# A nanobody interface with dihydrolipoamide succinyltransferase

The target was the 2-oxoglutarate dehydrogenase E2 component (dihydrolipoamide succinyltransferase) from Actinomycetes.

Target sequence: MAEILEVKVPHSGSVENVEINEWLVEVGATVEVDQVLADVSTDKVDTELVSPHAGRIVRLLFGEGDEVAVGTVVALMVAASVSEAEAEEALQGYRHASAE

Starting nanobody, numbered sequentially along the chain: QVQLQESGGGLVAAGGSLRLSCAASGNIFDFGAMGWYRQAPGKERELVASITRNGDTDYADSVKGRFTISRDNAKNTVYLAMASLKPEDTAVYYCAALNGKGTSEYWLAFEVSGYWGQGTQVTVSS

All structures and binding outcomes described here came from computation, not from measurement.

## The CDR1 and CDR3 loops

The first step made three mutations in the binder's CDR3: G100S, Y106F and L108E. Gly100 had grazed target Phe62 and Asp66 to Val68, while Tyr106 and Leu108 had rested against target Arg59. The variant ranked lower than the starting design, which remained the template, the best design so far and the basis for the next step. No reliable binding pose emerged, and the loss could not be traced to one mutation.

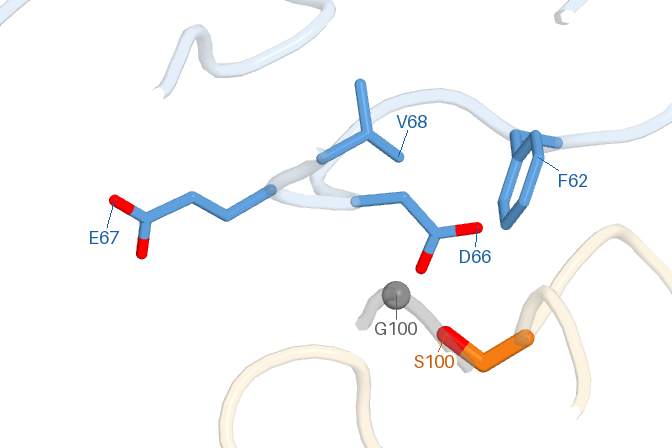
G100S, overlaid on the template's pose near target Phe62 and Asp66, with the old residue gray, the new one orange and target residues blue. In every panel, a dashed line is a polar contact in that particular model; the text follows the consensus of the predictions, so the two can differ.

F29Q, E111Q and S113D came next. Binder Phe29 had lain against target Asn17 and Ala69, and Glu111 had brushed Arg95 and His96. Binder Ser113 had contacted target Phe62 and hydrogen-bonded to the Val73 backbone. This combination also ranked lower, and its placement was uncertain. A charge at position 113 may have suited those nonpolar neighbours poorly, although it was not tested alone.

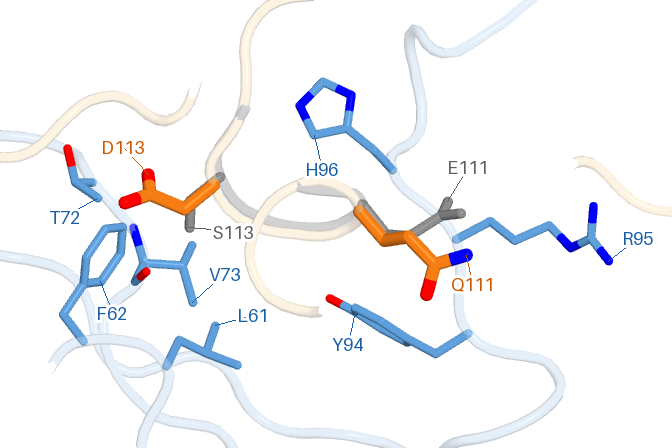
S113D and E111Q, overlaid on the template's pose, with target Phe62, Val73, Arg95 and His96.

The third step combined L98I, G102F and E111D. Binder Leu98 had packed against target Phe62, the Gly102 backbone had hydrogen-bonded to target Asp66, and Glu111 had made only glancing contact. The result ranked below the template and gave no dependable pose. Altered branching, added bulk or a shorter acid could each have contributed.

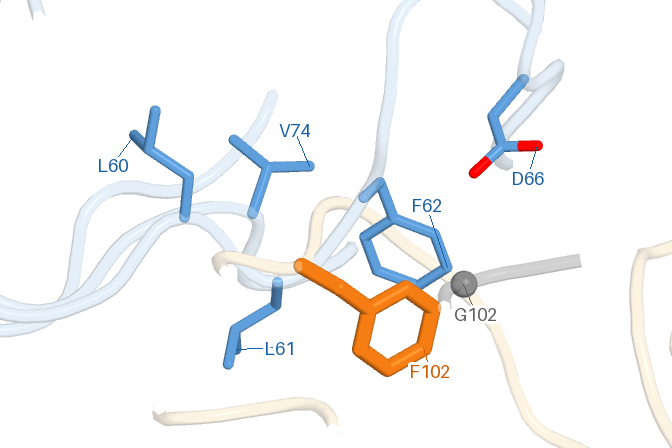
G102F, overlaid on the template's pose, with target Leu61, Phe62 and Asp66.

A33V, N99R and V112L were then tried together. Binder Ala33 had no steady partner, Asn99 had skimmed target Glu67 to Ala69 and Thr72, and Val112 had nestled among target Leu61, Val73, Leu76 and Tyr94. The ranking fell, and the binder could not be placed with confidence. Leucine may have overfilled that hydrophobic site, though the arginine was also a plausible cause.

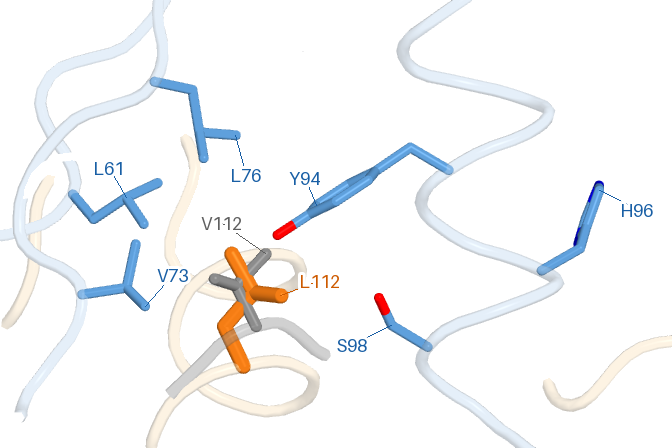
V112L among target Leu61, Val73, Leu76 and Tyr94.

The fifth step repeated G102F and E111D without L98I, again replacing the glycine bonded to target Asp66 and the glutamate near target Arg95 and His96. It ranked lower, with no trustworthy pose. The pair was therefore unfavorable even with Leu98 intact, perhaps because an aromatic ring fitted poorly at position 102.

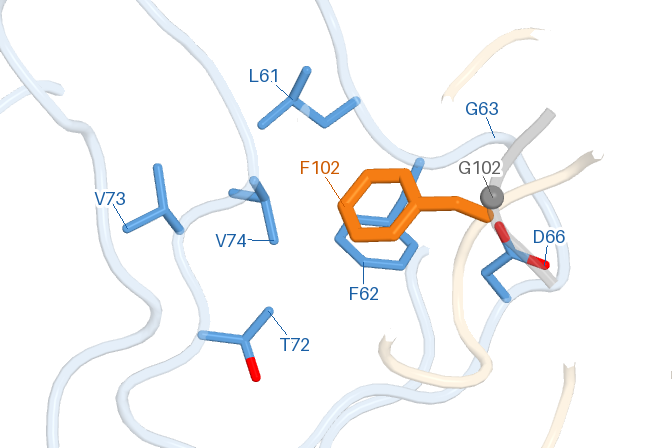
G102F, overlaid on the template's pose, with target Phe62, Gly63 and Asp66.

## The target surface around Phe62 and Asp66

T103V exchanged a hydroxyl for a methyl group on a binder residue that had only just reached target Leu61. The variant ranked about level with the template and was not carried forward. Val103 packed against target Leu61 and Phe62, while binder Phe29 lost its contact with target Ala69. Extra hydrophobic contact here apparently brought no net benefit.

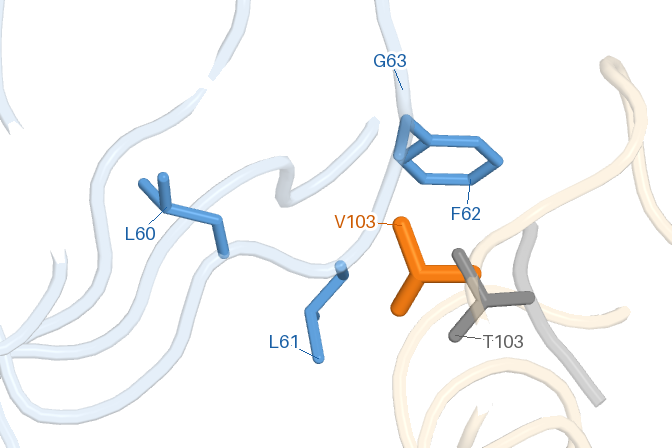
T103V beside target Leu61 and Phe62.

The seventh step brought together G100S, G102N and E111L. Binder Gly100 had lain loosely beside target Phe62 and Asp66, Gly102 had bonded to Asp66 through its backbone, and Glu111 had brushed the target helix at Arg95 and His96. This design ranked far higher and became the template.

Ser100 packed against target Phe62 and hydrogen-bonded to Asp66. Asn102 kept the backbone bond to Asp66, touched target Gly63 and bonded to the Glu64 backbone, while Leu111 met target Ala99. Framework Glu44 and Arg45 also engaged Ala99, and binder Asn99 bonded to the target Glu67 backbone. Binder Phe29 and Leu108 lost their contacts with target Ala69 and Arg59, respectively. Replacing two glycines may have steadied CDR3, and leucine probably suited the alanine methyl group better than an acid would, but no single mutation could be credited.

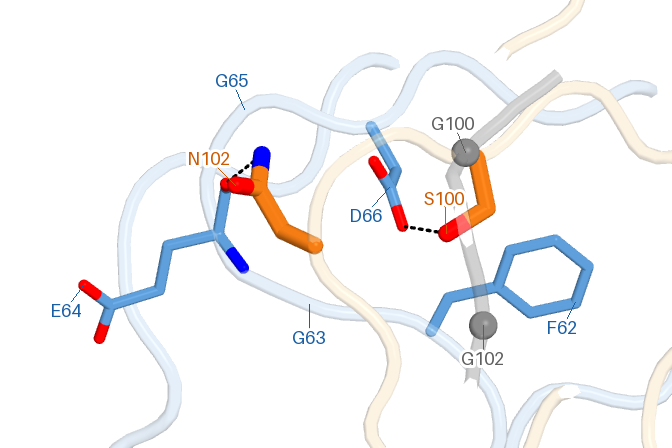
G102N and G100S, with the old binder overlaid on the new pose, beside target Phe62 to Asp66.

S100R, T103S and E105T were applied to this new template. Binder Ser100 had engaged target Phe62 and Asp66, Thr103 had hydrogen-bonded to the Leu61 backbone, and Glu105 had formed a salt bridge with Arg59. The variant ranked far lower and lacked a credible pose. Crowding at position 100 and loss of the charge pair were both possible reasons.

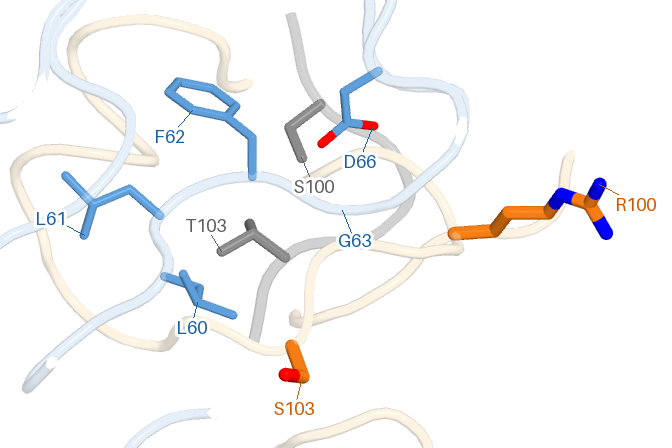
T103S and S100R with target Leu61, Phe62 and Asp66.

The ninth step comprised N99R, N102H and E105Q. The two binder asparagines had bonded to the target backbone at Glu67 and Glu64, respectively, and Glu105 had paired with target Arg59. A steep drop in rank followed, leaving the binding geometry unresolved. Larger side chains may have disturbed those hydrogen bonds, and neutral glutamine could not form a salt bridge, but these effects were not separated.

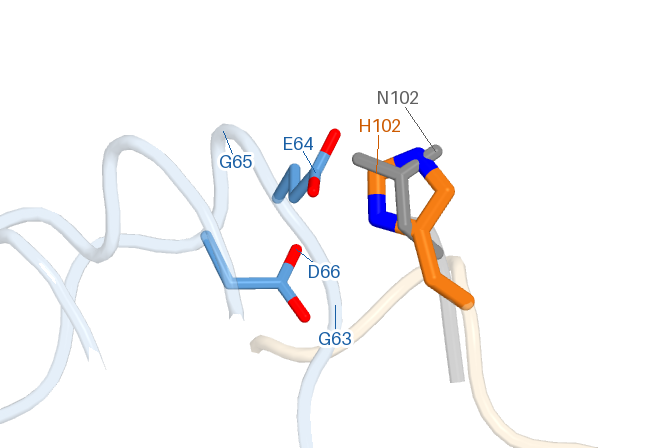
N102H beside target Gly63, Glu64 and Asp66.

Next came L98I, L108M and S113F. Binder Leu98 and Ser113 had both contacted target Phe62, the serine also bonding to the Val73 backbone, and Leu108 had lain against target Leu61, Tyr94 and Arg95. The design ranked far below the template, and no firm pose was found. Phenylalanine replaced a small hydrogen-bonding side chain with a large ring, a plausible but unproven cause.

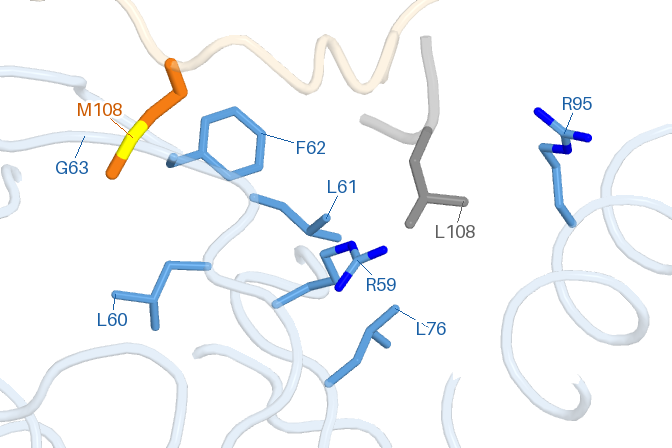
L108M, overlaid on the template's pose, with target Arg59, Leu61 and Arg95.

S100Q changed only the binder serine that had touched target Phe62 and bonded to Asp66. This one mutation sent the design far down the ranking, with no reliable contacts to inspect. Since glutamine can also donate hydrogen bonds, its length was the likelier problem, consistent with the earlier arginine variant.

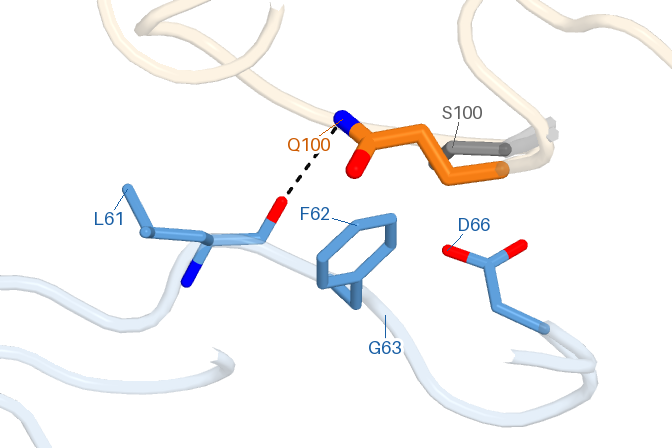
S100Q beside target Phe62 and Asp66.

## The target helix and the segment from Arg59 to Asp66

In the twelfth step, L111F replaced the binder leucine that had rested on target Ala99. The variant ranked far lower and could not be positioned reliably. Hydrophobicity alone was apparently insufficient, and the larger, rigid ring probably fitted the helix less well than leucine did.

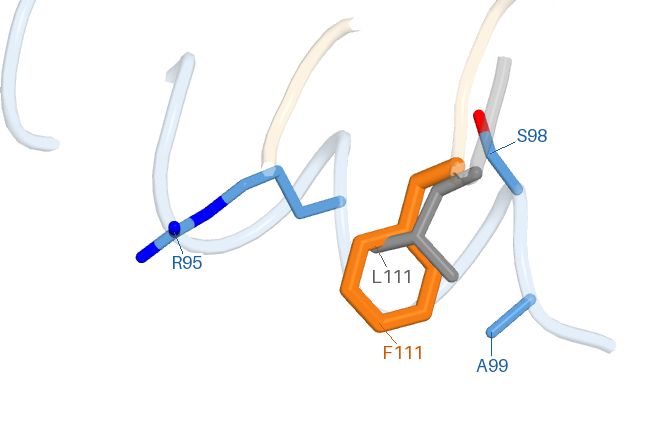
L111F with target Arg95, Ser98 and Ala99.

L111F was then paired with N102S, altering both the contact with target Ala99 and the asparagine that had engaged target Gly63, Glu64 and Asp66. Again the rank was far lower and the pose uncertain. Serine did not rescue the phenylalanine variant, and its own effect could not be judged because L111F alone had already caused a large loss.

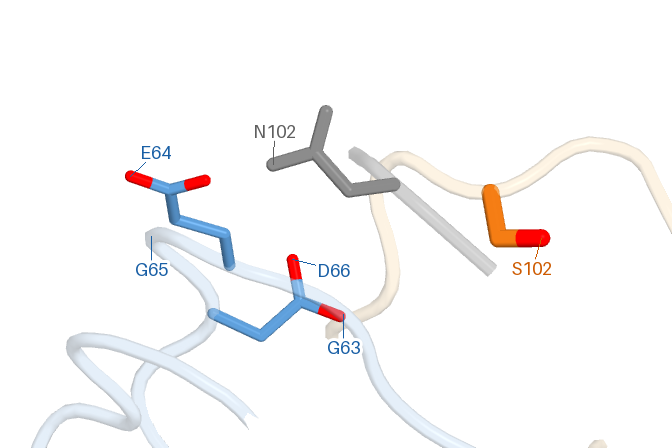
N102S beside target Gly63, Glu64 and Asp66.

The fourteenth step combined S100A and E105D. Binder Ser100 had contacted target Phe62 and bonded to Asp66, and Glu105 had paired with target Arg59. The variant ranked higher, and both mutations entered the template.

Ala100 still packed against Phe62 without the hydrogen bond, and Asp105 preserved the salt bridge. Binder Asn102 lost its packing against target Gly63 and its bond to Glu64, and Leu108 parted from target Leu61, so the contacts did not explain the gain. The serine hydroxyl was dispensable in this combination, which suggested that small size mattered more at position 100.

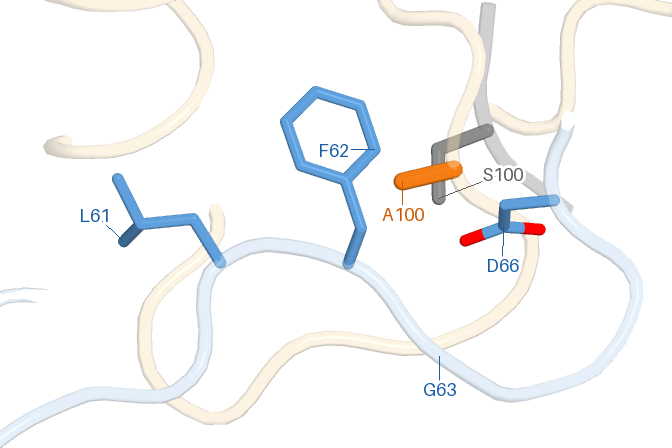
S100A beside target Phe62 and Asp66.

D105R reversed the charge of the binder aspartate paired with target Arg59. It ranked far below the template and yielded no convincing pose. Attraction had presumably given way to repulsion between two arginines. A preference for an acid here also fitted the earlier variants carrying threonine or glutamine.

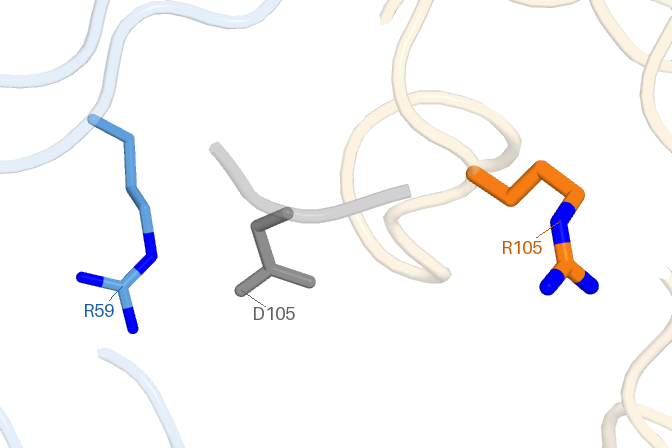
D105R, overlaid on the template's pose, with target Arg59.

W107E replaced a binder tryptophan that had made only marginal contact with target Arg95. The design ranked higher and took over as the template. Glu107 lay against Arg95 and formed a salt bridge with it. Elsewhere, binder Val112 gained contact with target Leu61, and framework Arg45 stopped packing against target Ala99. The likely advantage was that a complementary charge replaced a large, scarcely engaged ring.

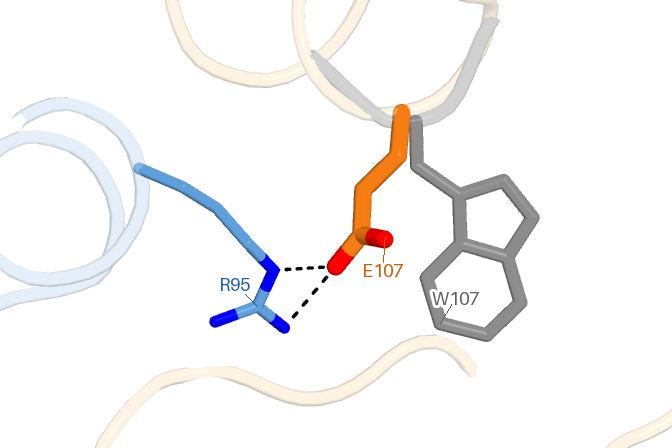
W107E with target Arg95.

The seventeenth step introduced L108Y and Y115L. Binder Leu108 had packed against target Tyr94 and Arg95, whereas Tyr115 had only grazed target Ala69. The pair ranked far lower and was not kept.

Tyr108 retained both neighbours, and also touched target Leu91 and hydrogen-bonded to its backbone, while Leu115 found no steady partner. Binder Asn102 regained its packing against Gly63 and its bond to Glu64. However, the main-chain bonds from binder Asn102 to target Gly63 and from Ser104 to target Leu60 disappeared, as did the packing of Thr103 against target Leu61. Tyrosine may have displaced CDR3 from that segment, although a role for Y115L could not be excluded.

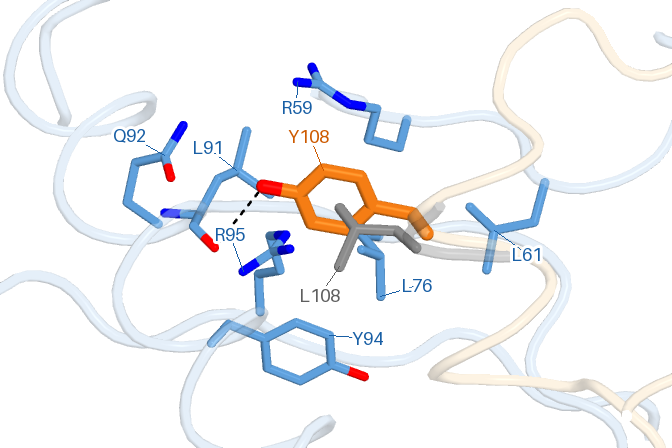
L108Y with target Leu91, Tyr94 and Arg95.

## The interface as a whole

The best design carried G100A, G102N, E105D, W107E and E111L. It ranked far higher than the start, and its interface was predicted with confidence.

Final sequence: QVQLQESGGGLVAAGGSLRLSCAASGNIFDFGAMGWYRQAPGKERELVASITRNGDTDYADSVKGRFTISRDNAKNTVYLAMASLKPEDTAVYYCAALNAKNTSDYELAFLVSGYWGQGTQVTVSS

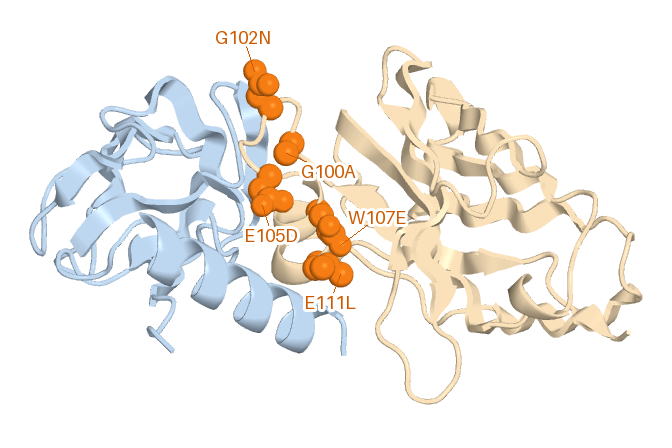
The final complex, with the target pale blue, the binder pale orange and side chains that differ from the start as orange spheres.

For this target, the predictions favored a CDR3 that combined compact hydrophobic packing with acidic side chains at positions 105 and 107, facing target Arg59 and Arg95. Binder Leu98, a small residue at 100 and Ser113 gathered around target Phe62. Val112 met target Leu61, Val73 and Tyr94, while leucines at 108 and 111 lay along the helix. Hydrogen bonds from binder Asn99 and Lys101 to Ser104, largely involving backbone atoms, tied the loop to the target between Leu60 and Glu67. Framework Glu44 added a salt bridge to Arg95, and Arg45 a main-chain bond to Ala99.

Predicted binding suffered most clearly from a long side chain at 100, a positive charge at 105 and an aromatic ring at 111, each tested alone. Aromatic residues at 102, 108 and 113 and arginine at 99 also appeared only in lower-ranked designs, though always alongside other mutations. Overall, the predictions favored modest side chains and matched charges, and disfavored added bulk where the loop already lay close to the target.